# Shaping a minibinder against bacterial glutamyl-tRNA amidotransferase

An arginine projected from a helix of the target, bacterial glutamyl-tRNA amidotransferase, and met glutamates on the first helix of a 69-residue minibinder. The binder's second helix and terminal loop lay across the neighbouring surface.

Target sequence: MMLHDTIKKELPEAMKARDTERLRAVRNLLAALTNEAVAKGKKPQEILTDEEVIIVVKRLSKQRKDSIAQFQDAGRTDLVVGEETELSYLQKYLPEEMNEEGVRAIIQAKKTELGISDTSGTGALMAGVMKELKGKADGGMIKKIVDEILG

Starting binder: DVRAAVEGYREELREVLEEYAALLERAASSSSSGGESRSLIRAILRRLFGVVKPLLWRIRDPESYLRYQ

Backbone model:
Amino acid sequence: MMLHDTIKKELPEAMKARDTERLRAVRNLLAALTNEAVAKGKKPQEILTDEEVIIVVKRLSKQRKDSIAQFQDAGRTDLVVGEETELSYLQKYLPEEMNEEGVRAIIQAKKTELGISDTSGTGALMAGVMKELKGKADGGMIKKIVDEILG
Amino acid sequence: DVRAAVEGYREELREVLEEYAALLERAASSSSSGGESRSLIRAILRRLFGVVKPLLWRIRDPESYLRYQ
């Protein structure tokens, strides 16, 4: 079943459970998927591919993180809680992010595979690992570890 | 049934409006300066309109939407 369809099925489940926070998160996500379809020139009822859905979820997650920072800076911890709850529901649809140890292991293996031994190969190593780590780890973390391993 | 689906979409719209009205009330009760409250209210309104727009599309053309179900 496509991810978009899975998210649509969450709506009646949240309503039955009377889970107001889950319901709000699912409604916001479904609305964003529809708006994305229209922005791409598709019909509002069109189902997006899993790749397209993940892009929208990532964008919404960033927006939630930005709102959390904004509300925290305003001293509105009451509003932060709602944003954090919504963020946690969005993260369920993202690929599980790897911890630093797992990322380091992949980078080390790629380094060995490509025969890279010093900082002159940083670009090539970054390019090589991005295919495997795209969407699984923060780019800043990847860069940090690459620099540590080569440095 | 198209009529039942449209009534469901209208009920969903009603629930969304009630939820966001509560959020806006909480944001408006801020002890912060008016500038920060306006910024928070604007952000919440942007989200509300983003959620409402697709529901209005469903209500306007329920047959097309049900076809994709």

All structures were computed, as was every verdict on whether a change strengthened, weakened or maintained binding; nothing was measured. Each design was made by changing the template, the best binder up to that point.

## The flanks of the interface

The first design combined Leu23Pro and Tyr65Phe. In the binder, Leu23 of the first helix had no lasting target contact, while Tyr65 of the terminal loop rested against target Gln45. Predicted binding was weaker, and no reliable pose emerged. Proline may have disturbed the helix, but its effect could not be separated from the loss of the tyrosine hydroxyl.

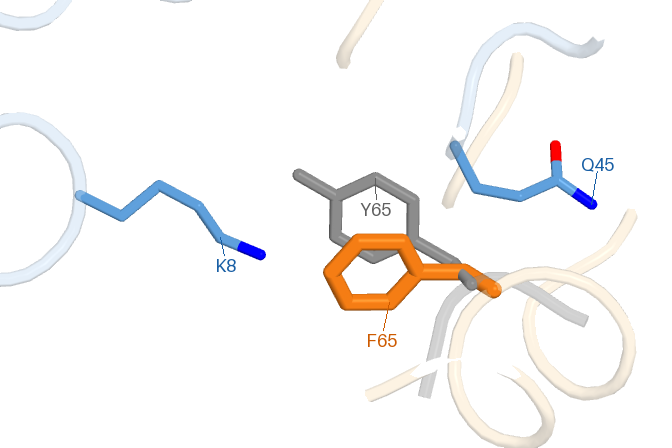
Tyr65Phe overlaid on the template's pose, with the old side chain in gray, the new in orange, and target Lys8 and Gln45 in blue. Each close-up shows one of several predicted models, with close polar atoms joined by dashes; the text follows the consensus of the predictions, so the two can differ.

Arg26Glu and Trp57Tyr came next. Arg26, on the binder's first helix, engaged target Arg76, Asp78 and Leu79, forming a salt bridge with the aspartate. Trp57, on the second helix, covered target Thr34, Val38 and Pro44. The pair was predicted to be very harmful, leaving the binder's placement uncertain. Repulsion from Asp78, the smaller ring, or both could have been responsible.

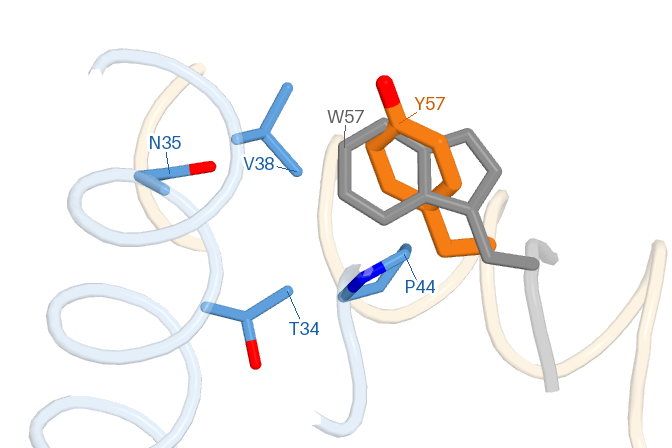
Trp57Tyr beside target Thr34, Asn35, Val38 and Pro44.

Trp57Glu changed only the tryptophan lying over target Thr34, Val38 and Pro44. This design was predicted to bind far more weakly and had no dependable pose. A short, charged side chain was probably a poor substitute for a broad indole ring on this largely nonpolar patch.

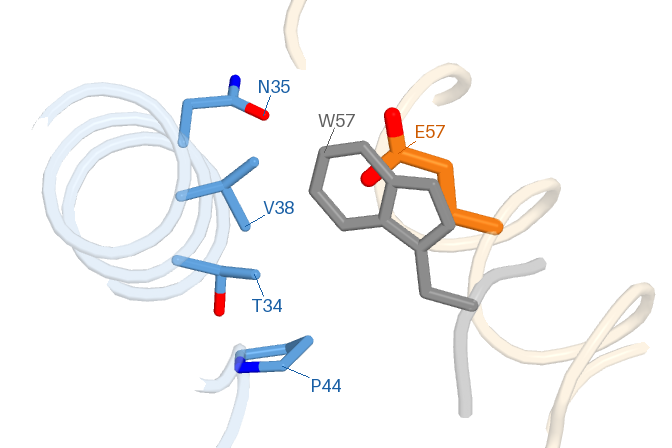
Trp57Glu with target Thr34, Asn35, Val38 and Pro44.

## Along the second helix

Glu36Thr replaced a binder glutamate that leaned on target Ala74. The change was predicted to be harmless but offered no gain, so it was not kept. Threonine touched the same alanine, suggesting that this contact needed neither length nor charge.

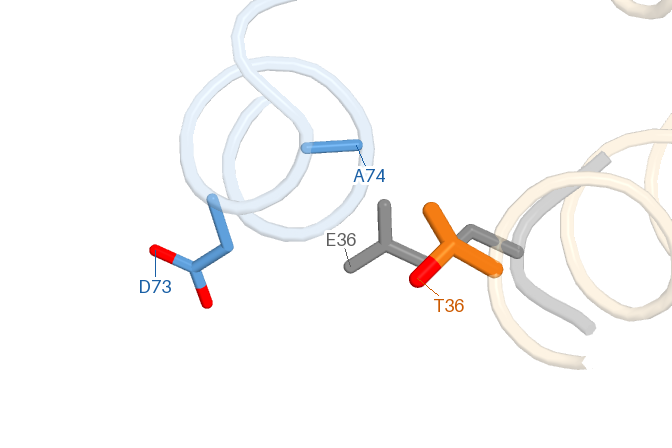
Glu36Thr near target Asp73 and Ala74.

Leu40Thr was paired with Tyr68Phe. Binder Leu40 sat against target Gln70 and Phe71, and loop residue Tyr68 against target Gln45 and Glu46. Predicted binding was about the same, and the template was retained. Thr40 still reached Phe71, while Phe68 made no persistent contact, so the lost packing apparently contributed little.

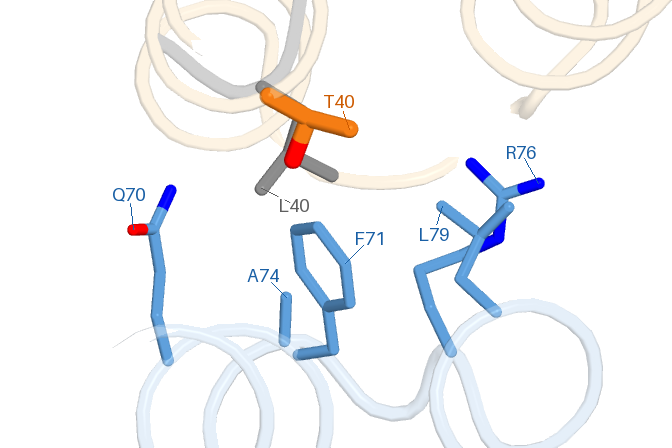
Leu40Thr among target Gln70, Phe71, Ala74, Arg76 and Leu79.

Phe49Ala removed a ring from the second helix that had no regular partner on the target. The design was predicted to bind about as tightly as the template and was set aside. Alanine also stayed clear of the target, consistent with a position outside the interface.

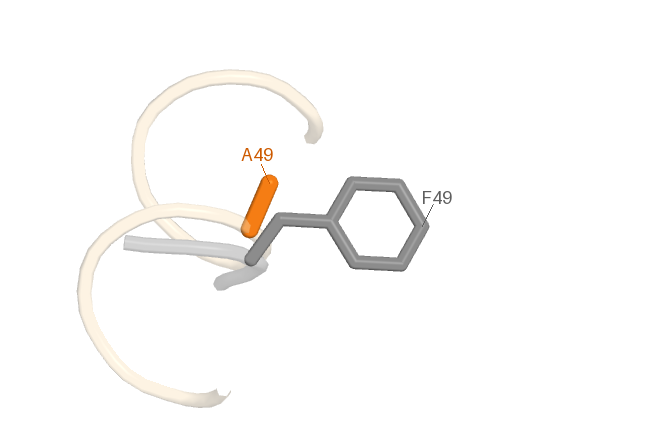
Phe49Ala, with no target residue near enough to draw.

Arg26Pro and Trp57Val altered the binder arginine paired with target Asp78 and the tryptophan over target Thr34, Val38 and Pro44. Predicted binding was much weaker, with no trustworthy pose. Proline cannot form a salt bridge and tends to break helices, and valine covers much less surface than tryptophan. Either change could have accounted for the loss.

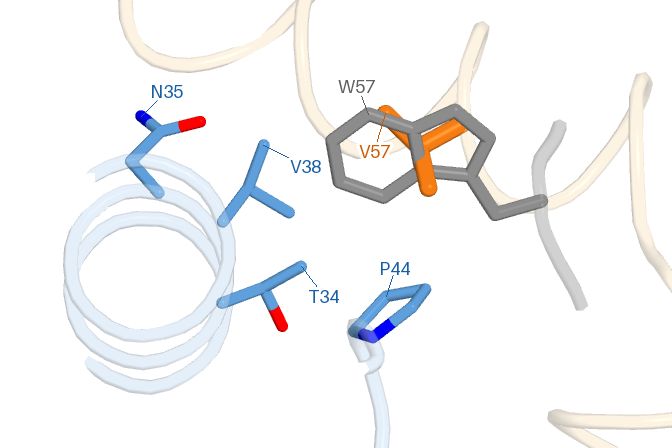
Trp57Val facing target Thr34, Asn35, Val38 and Pro44.

## The charged contacts

Arg47Asp reversed a charge on the second helix. Arg47 formed salt bridges with target Glu83 and Glu86 while lying against the like-charged target Arg64. The change was predicted to be severely harmful, and the binder could not be placed reliably. Aspartate might have suited Arg64, but repulsion from the glutamates probably outweighed that attraction.

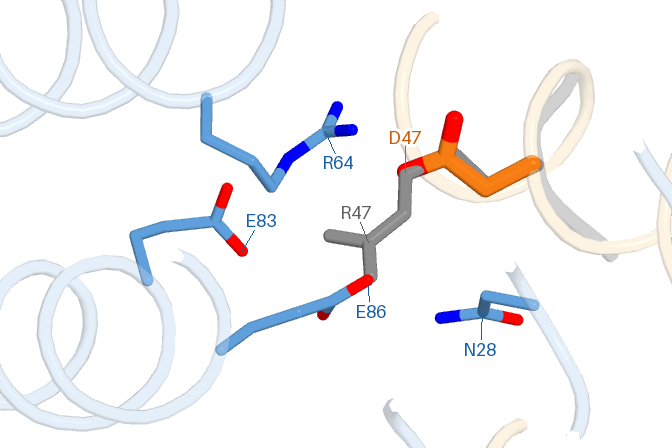
Arg47Asp overlaid on the template's pose, with target Asn28, Arg64, Glu83 and Glu86.

Glu12Asp shortened a side chain on the first helix that both lay along target Arg27 and formed a salt bridge with it. The design was predicted to bind more weakly, and its pose was uncertain. Because the charge was preserved, the likely cost was the reach and packing supplied by glutamate's extra methylene group.

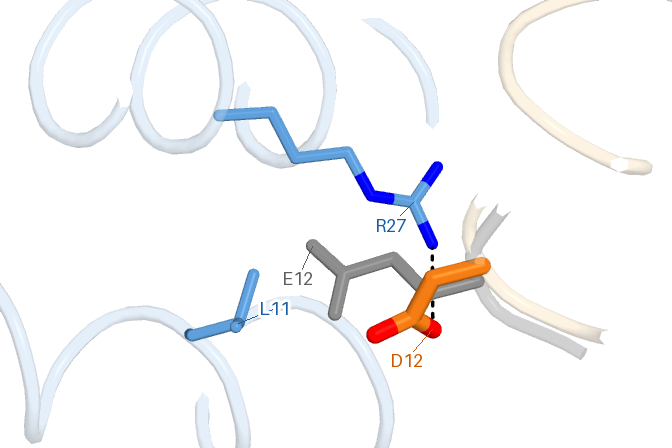
Glu12Asp near target Leu11 and Arg27.

Glu15Leu replaced the binder's other acidic partner of target Arg27. Predicted binding was far weaker, and no convincing pose was found. Leucine fits helices well, which pointed to the missing charge as the more plausible cause.

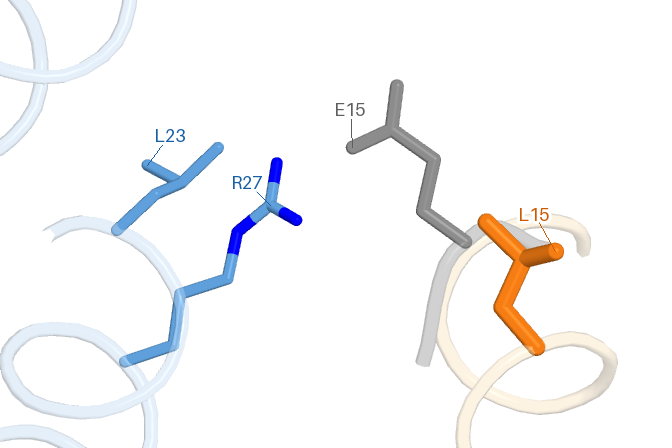
Glu15Leu beside target Leu23 and Arg27.

## The end of the second helix and the terminal loop

Pro54Ala and Arg58His were made together on the second helix. Pro54 touched target Ala31, Thr34 and Asn35, whereas Arg58 had no stable contact. The pair was predicted to be helpful, and this design became the template.

Ala54 rested on Ala31 and Thr34, while His58 hydrogen-bonded to Thr34 and packed against both it and target Pro44. Nearby, binder Lys53 reached target Asn35, binder Asp61 met Pro44, and binder Arg67 approached the like-charged target Lys8. Binder Trp57 and Tyr65 released target Thr34 and Gln45, respectively. A more regular helix and the histidine's contacts were both plausible benefits, but neither change was tested alone.

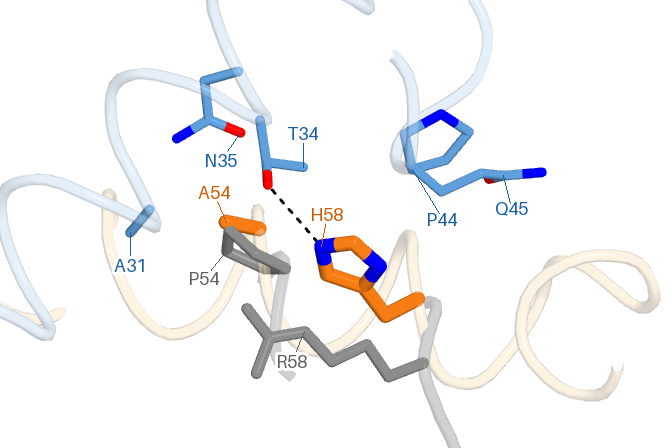
Pro54Ala and Arg58His with target Ala31, Thr34, Asn35, Pro44 and Gln45.

Trp57Arg was then combined with Glu63Gln. In the new template, Trp57 covered target Val38 and Pro44, and loop residue Glu63 hydrogen-bonded to target Gln45. The design was predicted to bind much more weakly and lacked a credible pose. Arginine probably could not replace the indole's nonpolar face, although neutralizing Glu63 may also have mattered.

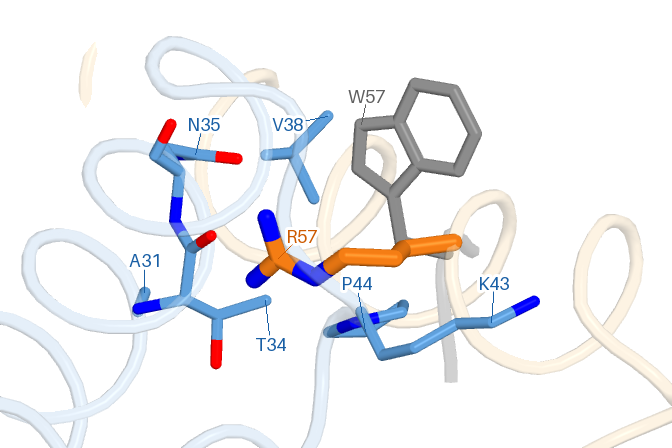
Trp57Arg overlaid on the template's pose, near target Thr34, Val38, Lys43 and Pro44.

Asp61Phe put an aromatic ring at a binder loop position that touched target Pro44. Predicted binding was stronger, and the change was carried forward. Phe61 made a backbone hydrogen bond to target Gln45, binder His58 gained packing against that glutamine, and binder Arg67 no longer crowded target Lys8. Since the new bond involved the backbone, the ring may have helped indirectly by favoring a different loop shape.

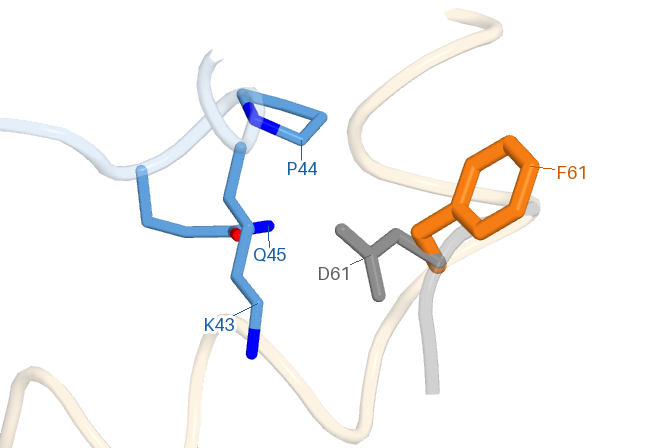
Asp61Phe alongside target Lys43, Pro44 and Gln45.

Trp57His exchanged the binder's indole over target Val38 and Pro44 for an imidazole. The change was predicted to be very harmful, and the pose became unreliable. Aromatic character alone seemed insufficient, as histidine is smaller and more polar than tryptophan.

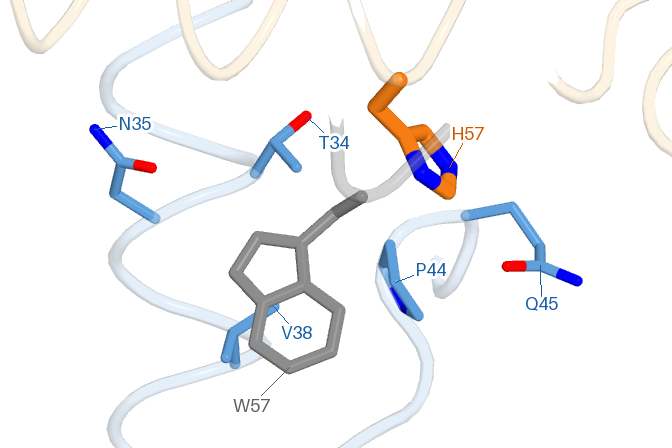
Trp57His with target Thr34, Asn35, Val38, Pro44 and Gln45.

Tyr65Glu changed a binder loop residue that by now had no consistent target contact. The design was predicted to bind more tightly and became the template. Glu65 formed a salt bridge with target Lys8. Elsewhere in the binder's loop, Phe61 settled on target Pro44, Glu63 paired with target Lys43, and Arg67 lay against target Leu11. The new charge pair probably helped position the whole loop.

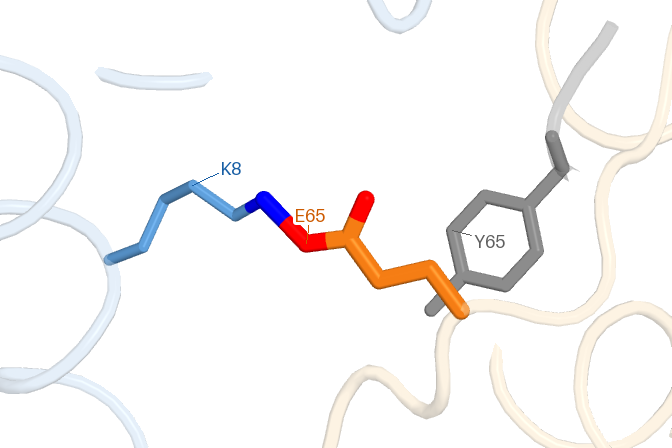
Tyr65Glu and target Lys8, with the previous binder overlaid on the new pose.

## The helical faces and their surroundings

Lys53Arg kept the positive charge of a second-helix residue that rested against target Asn35. Predicted binding was far weaker. Arginine only grazed target Ala31 and Asn35, while binder His58 lost its packing with target Gln45 and binder Glu63 its salt bridge with target Lys43. The bulkier guanidinium group may have fitted poorly and unsettled the neighbouring contacts.

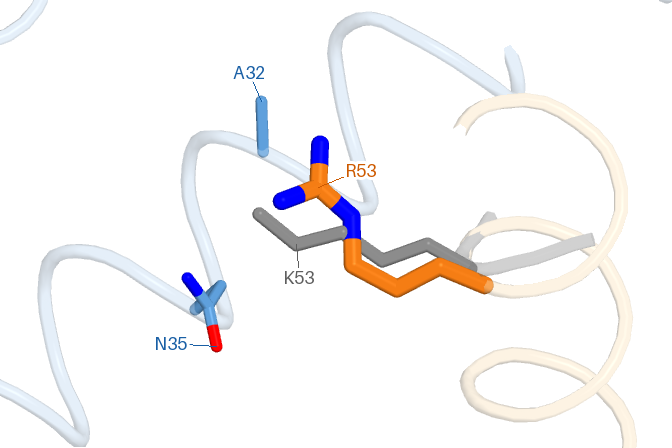
Lys53Arg near target Ala32 and Asn35, with the template overlaid on the new pose.

Trp57His was tried again, now in the template carrying Glu65, where the tryptophan still covered target Val38 and Pro44. This design too was predicted to bind much more weakly, with no secure placement. The loop's added contacts apparently could not compensate for the indole.

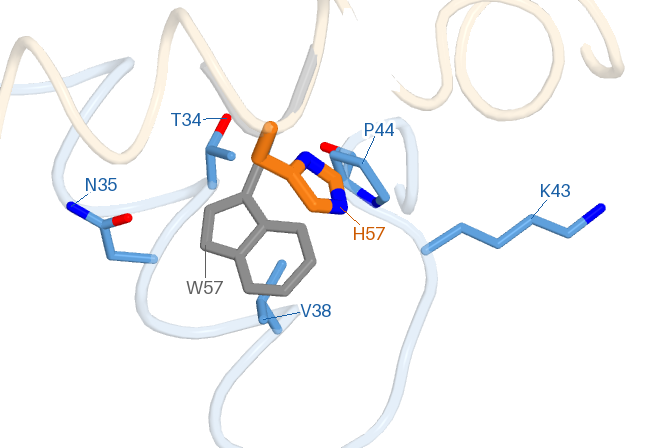
Trp57His overlaid on the template's pose, with target Thr34, Asn35, Val38, Lys43 and Pro44.

Gly50Glu added a side chain where the second helix made a backbone hydrogen bond to target Asn35. The change was predicted to be severely harmful. Glu50 formed a salt bridge with target Arg64, but the binder shifted. Its Tyr9, Leu23 and Ala43 gained contacts with target Arg27, Leu79 and Gln70, respectively. Meanwhile, binder Glu12 and Glu19 lost their packing against target Arg27 and Arg24, and binder Glu15 lost its salt bridge with Arg27. Accommodating the glutamate seemed to cost the first helix its alignment.

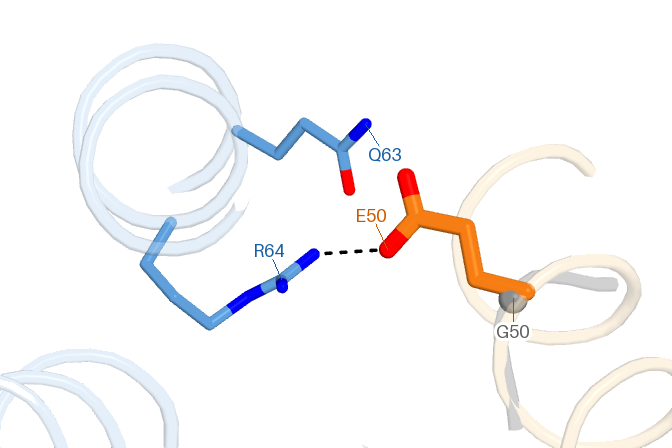
Gly50Glu near target Gln63 and Arg64, with the template overlaid on the new pose.

Glu7Ala removed a first-helix charge that had no sustained contact with the target. Predicted binding was much weaker. Alanine made no lasting contact either, yet the salt bridges from binder Arg26 to target Asp78 and from binder Glu63 to target Lys43 disappeared. Local contacts did not explain these distant effects.

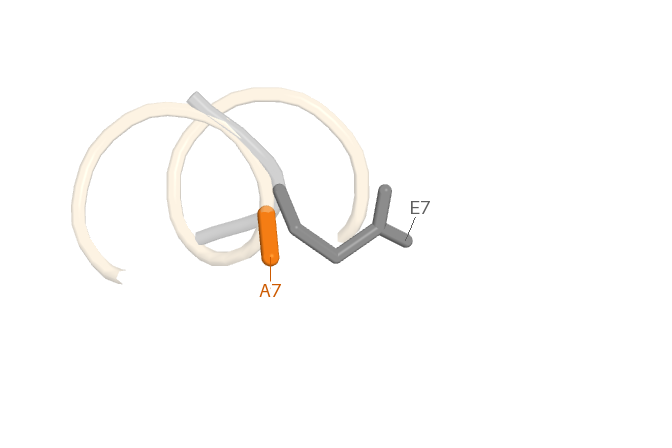
Glu7Ala, with the template overlaid on the new pose and no target residue close enough to show.

## The complete interface

The best design carried Pro54Ala, Arg58His, Asp61Phe and Tyr65Glu. It was predicted to bind far more tightly than the starting binder, and its interface was modelled with confidence.

Final binder: DVRAAVEGYREELREVLEEYAALLERAASSSSSGGESRSLIRAILRRLFGVVKALLWHIRFPESELRYQ

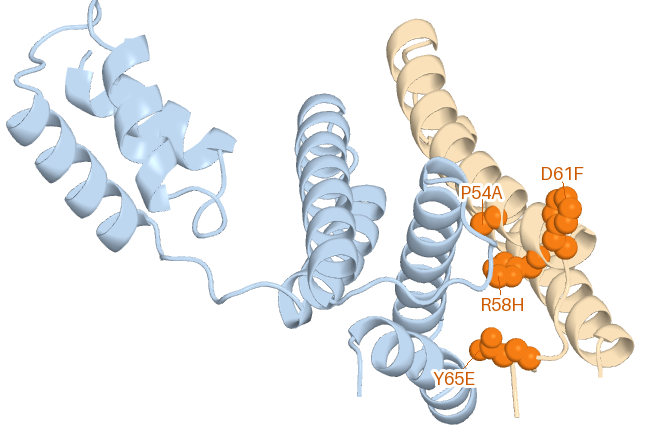
The final complex, with the target in pale blue, the binder in pale orange and the changed side chains as orange spheres.

The predictions favored a binder that combined matched charges with a broad nonpolar contact. Glutamates at binder positions 12 and 15 met target Arg27, arginine at 47 paired with target Glu83 and Glu86, and tryptophan at 57 covered target Val38 and Pro44. Glycine at 50 and lysine at 53 suited the surface around target Asn35. Binder Arg26 complemented target Asp78, although it was never changed alone.

The predicted gains lay at the end of the second helix and in the loop: alanine at 54 together with histidine at 58, phenylalanine at 61, and glutamate at 65 opposite target Lys8. Binder positions 36, 40, 49 and 68 tolerated the changes tried. The predictions argued against replacing the binder's Trp57, shortening Glu12, neutralizing Glu15, reversing the charge of Arg47, or putting glutamate at 50 or arginine at 53. They also favored keeping Glu7, even though it lay outside the interface.